Designing a minibinder against bacterial ferritin

Target ferritin: MTLTAEKEYQHIGETAGATDHDFDLVHELTRRLETLWRCDQFIANASGKPELQKFWREIKQQEQQNVKRLKELICDEVKEECF

Starting binder: SSSRSSGANMKFKRAILEQIDALEEWIEEFYKELIERGDEEDREEVKESYNEQMKTLEEIKDVVKKAMESS

Backbone model:
Amino acid sequence: MTLTAEKEYQHIGETAGATDHDFDLVHELTRRLETLWRCDQFIANASGKPELQKFWREIKQQEQQNVKRLKELICDEVKEECF
Amino acid sequence: SSSRSSGANMKFKRAILEQIDALEEWIEEFYKELIERGDEEDREEVKESYNEQMKTLEEIKDVVKKAMESS
Repeated sequence: MTLTAEKEYQHIGETAGATDHDFDLVHELTRRLETLWRCDQFIANASGKPELQKFWREIKQQEQQNVKRLKELICDEVKEECF
Repeated sequence: SSSRSSGANMKFKRAILEQIDALEEWIEEFYKELIERGDEEDREEVKESYNEQMKTLEEIKDVVKKAMESS
């Protein structure tokens, strides 16, 4: 039945990294990238408010570091052949 | 050499490629709108953000594709 197939797909998708968290890493990367474009939007929206723009740029810089780290972690997981 | 290997590992790599393709389309559409809407003085910063994000995603894709050829 459709419900059963959806359950199996959902279970497989959620446990594709049952031995690890590779899908969690990619999902988190998606979230960090989404936050980065919101920061760019918020900086543009804060025209004329330099203290607010400064805050959004500080957030953006931290999220850029998070993206860099997530890329490294994802690439390490993908290159891993004998963990 | 093959740890958790076989078909599950390859399915995971394919899923990463599909997710990254979707992200690239989404990012391209958003930044196109932001660049069109944005002030001239912010436009270069926005373009640099777009380029950095696309470069990051392409680097992940390259690593994934190479790993698929090696396994």

All structures and outcomes here are computed predictions about the binding interface, not measurements.

1. E59, in the binder's second helix, forms a salt bridge with target K71. Does E59->Y make the binder bind better? No, predicted binding is far worse, and the candidate is dropped. It cannot be placed reliably on the target, so its contacts are unknown, but losing the negative charge opposite the lysine is a likely cause.

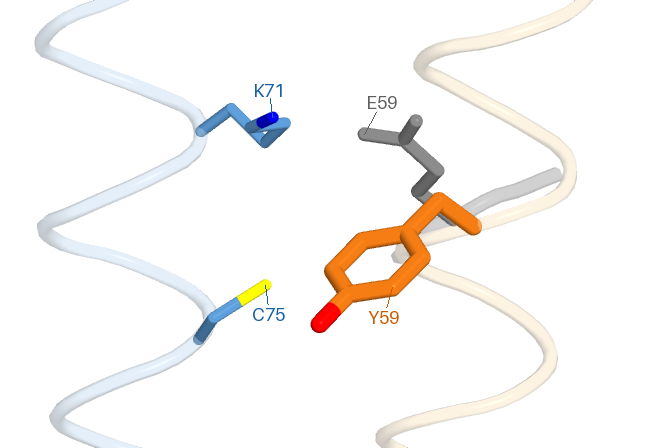
E59->Y near target K71 and C75, with the candidate laid onto the earlier pose, the old side chain gray, the new one orange and target residues blue. Here and below, any dashes link polar atoms that lie close in one sampled model; only those that persist from model to model count as bonds in the text.

2. Would swapping the working design for S1->H, at a loose end of the binder with no lasting target contact, be an improvement? No, the predicted change is lateral, and serine stays. Histidine finds no partner either, and although binder E45 no longer lies near the like-charged target D40, no benefit follows.

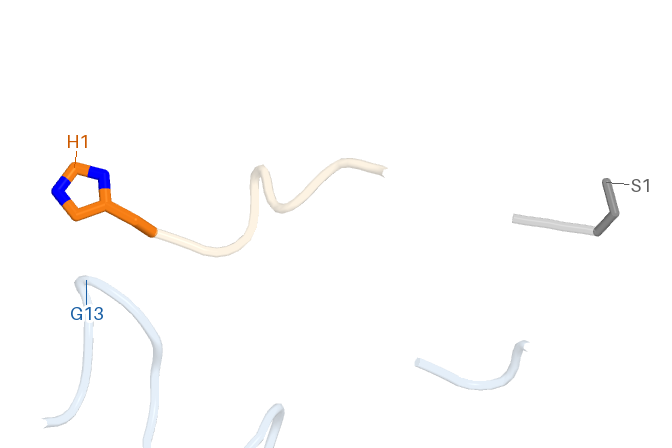
S1->H near target G13, with the old binder laid onto the new pose.

3. N9, in the binder's first helix, has no regular partner on the target. Might N9->R be expected to bind more poorly? No, it should bind better, and it becomes the working design. Arginine rests against target E81 and hydrogen-bonds to its backbone, probably because its long side chain spans a gap that asparagine cannot.

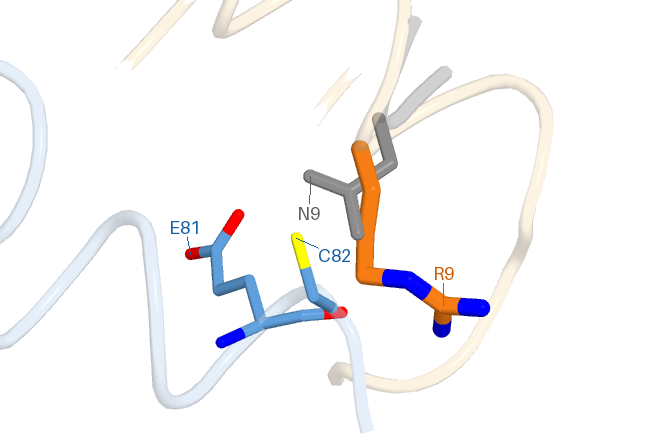
N9->R with target E81 and C82.

4. Does R37->K, at a binder loop position with no consistent hold on the target, improve binding? No, predicted binding stays about the same, so arginine remains. Lysine preserves the positive charge and picks up no dependable contact.

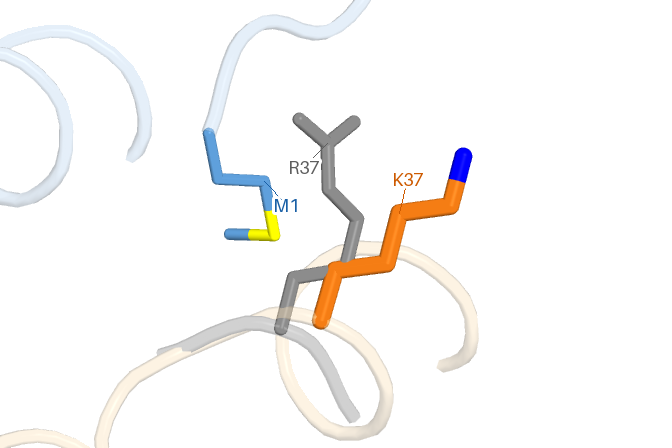
R37->K with target M1.

5. S49, in the binder's second helix, hydrogen-bonds to target D40. Would S49->Q improve the working design? No, it is a large predicted setback and is discarded. Glutamine hydrogen-bonds to target D40 and K60 and touches W37, but the binder shifts and its Y31 loses hold of D40. The site seems too tight for the larger side chain.

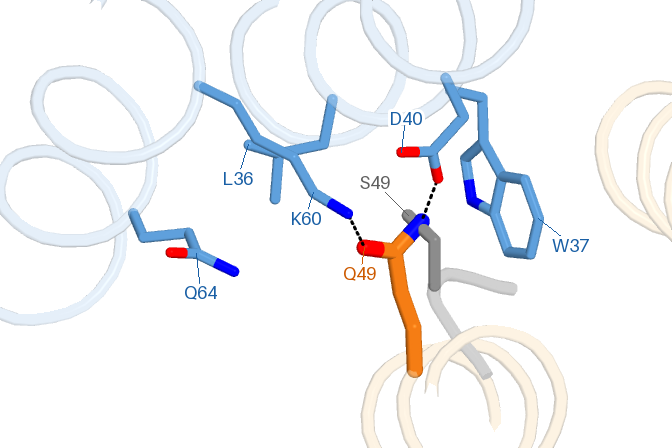
S49->Q with target L36, W37, D40, K60 and Q64.

6. Might S1->V, replacing the binder's unengaged first residue, be expected to weaken binding? No, binding should be similar, and the mutation is left behind. Valine, like histidine, gains no firm contact, suggesting that this end contributes little.

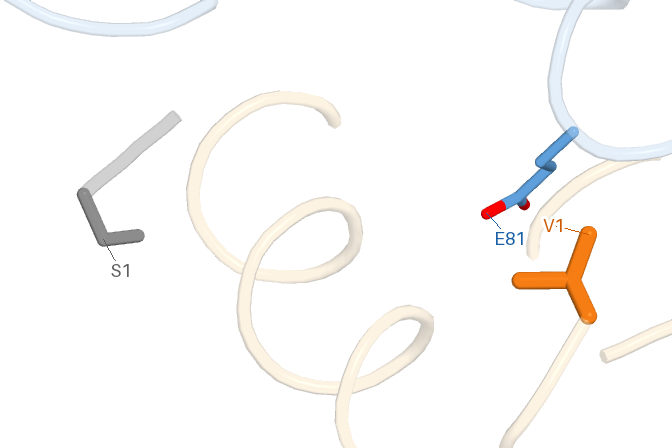
S1->V near target E81, with the old binder laid onto the new pose.

7. F30, in the binder's first helix, lies against target W37. Does F30->A strengthen binding? Yes, predicted binding goes up, and the mutation is carried forward. Alanine still touches W37, and the backbone at this position now hydrogen-bonds to it. Removing the bulky ring may let the tryptophan settle closer to the helix.

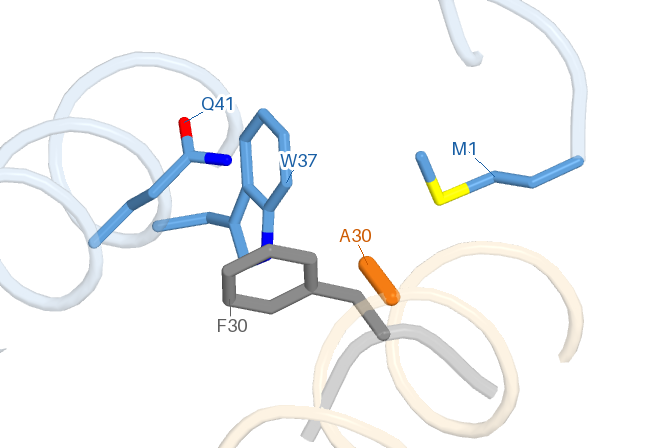
F30->A with target M1, W37 and Q41.

8. Would exchanging binder S49, the hydrogen-bond partner of target D40, through S49->N give a better design? No, the prediction is a major setback, and serine stays. Asparagine keeps the bond and touches target K60, while binder D42 gains a salt bridge to target R57. However, binder Q19, R37 and Q53 lose contacts with target V26, N45 and L36, respectively. As with glutamine, extra bulk appears to disturb the wider fit.

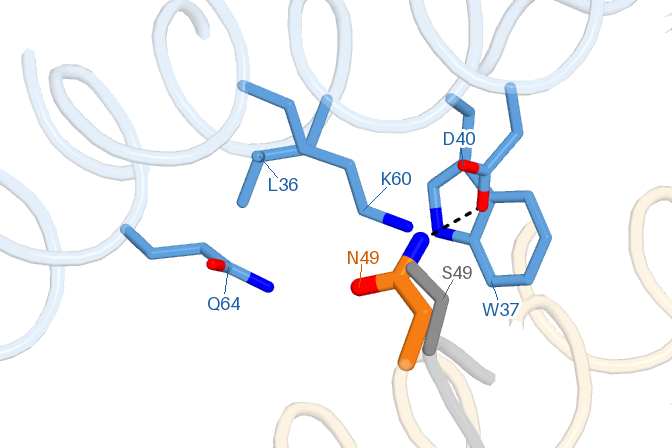
S49->N with target L36, W37, D40, K60 and Q64.

9. Might E59->N, replacing the binder glutamate paired with target K71, be expected to bind more poorly? Yes, far poorer binding is expected, and the candidate is set aside. Asparagine ends up against target F83 as the binder moves, and the backbone bond from binder A30 to target W37 disappears. Both neutral replacements fare badly, suggesting that the charge helps hold the binder in position.

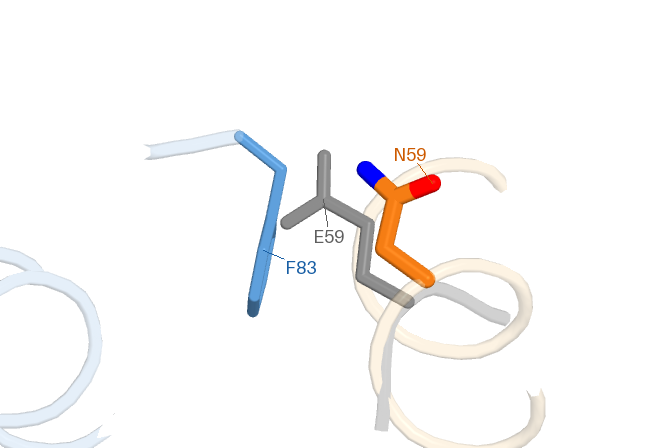
E59->N near target F83, with the old binder laid onto the new pose.

10. Does E59->D, at that same salt bridge to target K71, make the binder bind better? Yes, predicted binding rises, and this is the new working design. Aspartate keeps the bridge and also nestles against K71, while binder R37 gains a hydrogen bond to the backbone of target A44. The same charge on a shorter side chain probably fits more snugly, even though binder E45 loses its bridge to target K60 and binder K55 now sits near the like-charged K71.

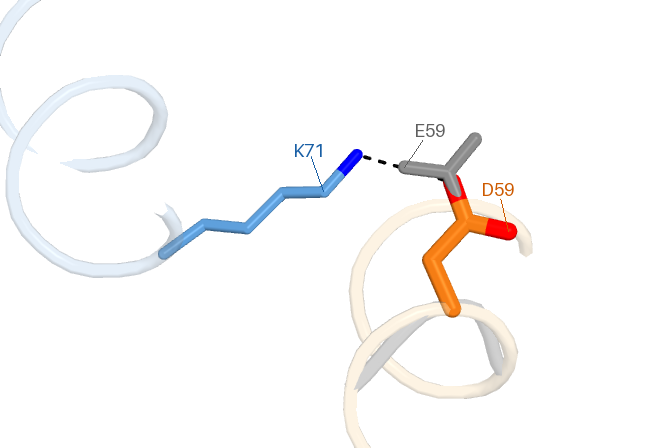
E59->D with target K71.

11. I60, in the binder's second helix, leans on target K71. Would trading the working design for I60->V help? No, it is a predicted setback, so isoleucine remains. Valine still touches K71, but with one carbon fewer it may fill the space less well. Binder S49 also loses a hydrogen bond to target K60, although binder E45 regains its bridge there.

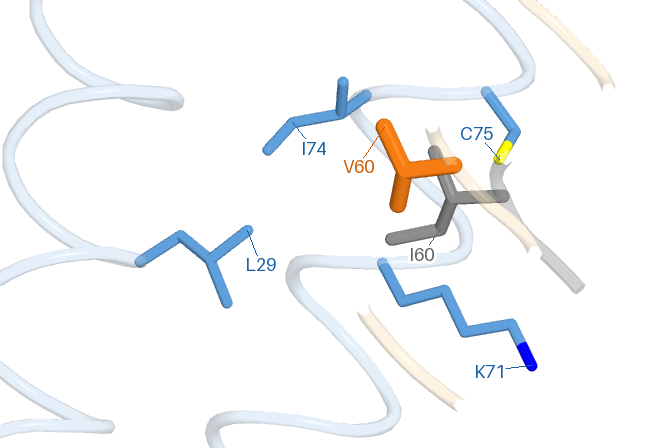
I60->V with target L29, K71, I74 and C75.

12. L23, in the binder's first helix, sits against target T30. Might L23->F be expected to lower affinity? Yes, poorer binding is expected, and it is not adopted. Phenylalanine reaches both T30 and L33 on the target, but binder R37 lets go of target A44, and binder Q53 of target L36. The ring may be too large to fit without unsettling other contacts.

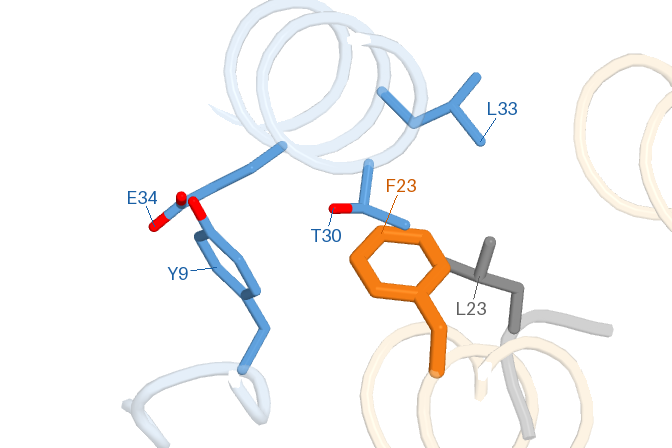
L23->F with target Y9, T30, L33 and E34.

13. A15, in the binder's first helix, only grazes target F23. Does A15->L improve binding? No, predicted binding is roughly unchanged, and alanine stays. Leucine makes fuller hydrophobic contact with F23, but binder R37 loses target A44, which may cancel the gain.

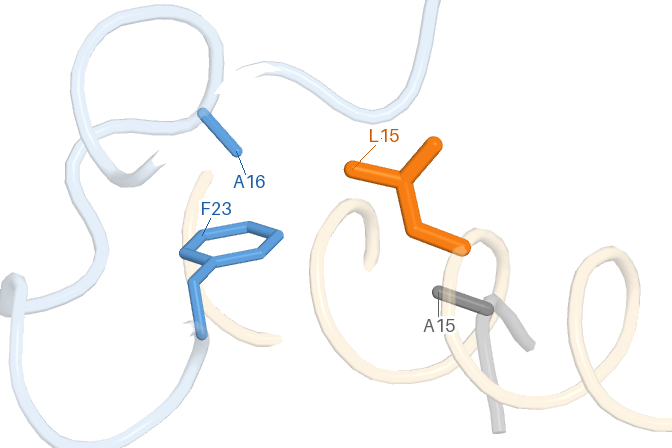
A15->L with target A16 and F23.

14. Would L23->A, changing the binder leucine that covers target T30, improve on the working design? No, a setback is predicted, and leucine is retained. Alanine hardly reaches T30 and probably leaves a gap. Together with the phenylalanine result, this points to a site suited to a medium-sized hydrophobic side chain.

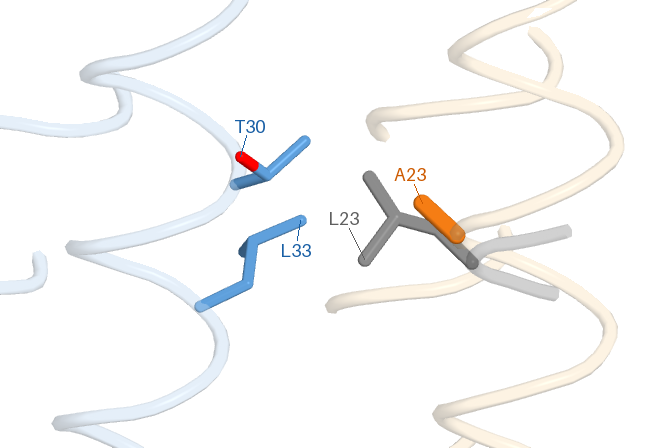
L23->A with target T30 and L33.

15. F12, in the binder's first helix, rests on target D22. Might F12->R be expected to bind less well? No, binding should be similar, and the working design stands. Arginine lies against target F23 instead, forming no salt bridge with D22. Binder I60 gains contact with target I74 while binder R37 loses its bond to target A44, so the changes may balance out.

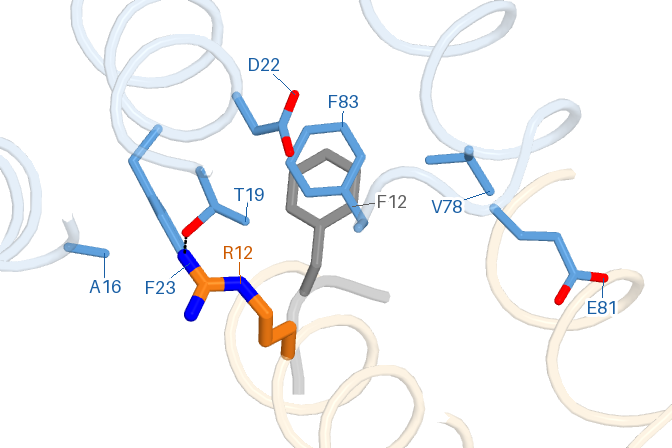
F12->R with target A16, T19, D22, F23, V78, E81 and F83.

16. Y31, in the binder's first helix, presses against target W37 and D40 and hydrogen-bonds to D40. Does Y31->L give tighter binding? No, predicted binding falls sharply, and tyrosine stays. Leucine keeps only the W37 contact, and the backbone bond from neighboring binder A30 to W37 is lost too. Tyrosine probably suits this site because it offers both a ring for the tryptophan and a hydroxyl for the aspartate.

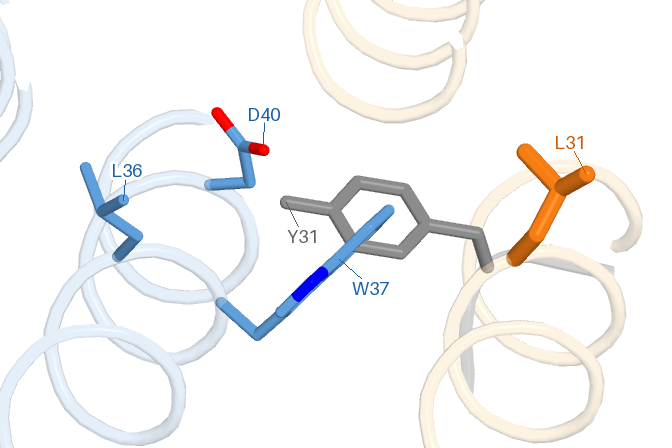
Y31->L with target L36, W37 and D40.

17. V64, in the binder's second helix, meets target V78. Would switching to V64->A be an improvement? No, it is a predicted step back and is not kept. Alanine scarcely reaches V78, likely weakening this hydrophobic contact, and binder R37 also loses hold of target A44.

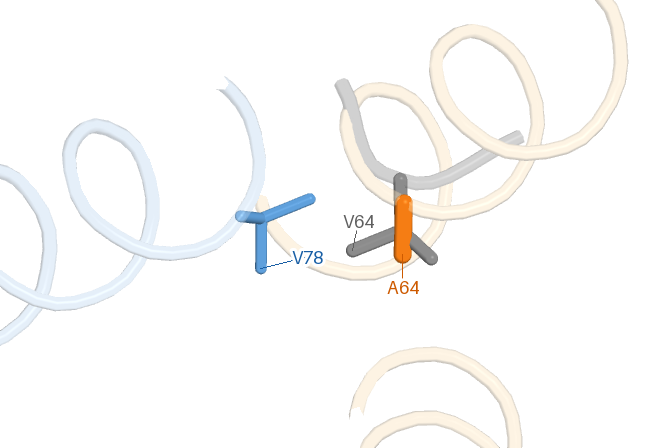
V64->A with target V78.

The best design overall is candidate 10, carrying N9->R + F30->A + E59->D. It is predicted to bind far better than the starting binder, with a confidently modelled interface.

Final binder: SSSRSSGARMKFKRAILEQIDALEEWIEEAYKELIERGDEEDREEVKESYNEQMKTLEDIKDVVKKAMESS

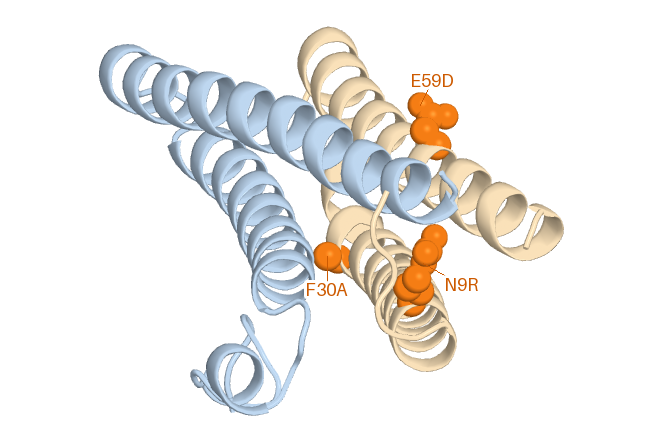
The whole final complex, with the target pale blue, the binder pale orange and the side chains that differ from the start as orange spheres.

Against this target, the predictions favor a close fit around W37 and D40: alanine at binder position 30, tyrosine at 31 and a small hydrogen-bonding serine at 49. Opposite target K71, they favor a negative charge at binder position 59, with aspartate ahead of glutamate. Arginine at binder position 9 extends the interface to target E81.

Medium-sized hydrophobic side chains support the rest, with binder L23 against target T30, I60 against K71 and V64 against V78. The substitutions tried at binder positions 1, 12, 15 and 37 make little predicted difference. The predictions argue against neutralizing position 59, enlarging 49, replacing the tyrosine at 31 with leucine, shrinking 23, 60 or 64, or putting a bulky ring at 23 or 30. An added local contact seems to help only when the surrounding fit survives.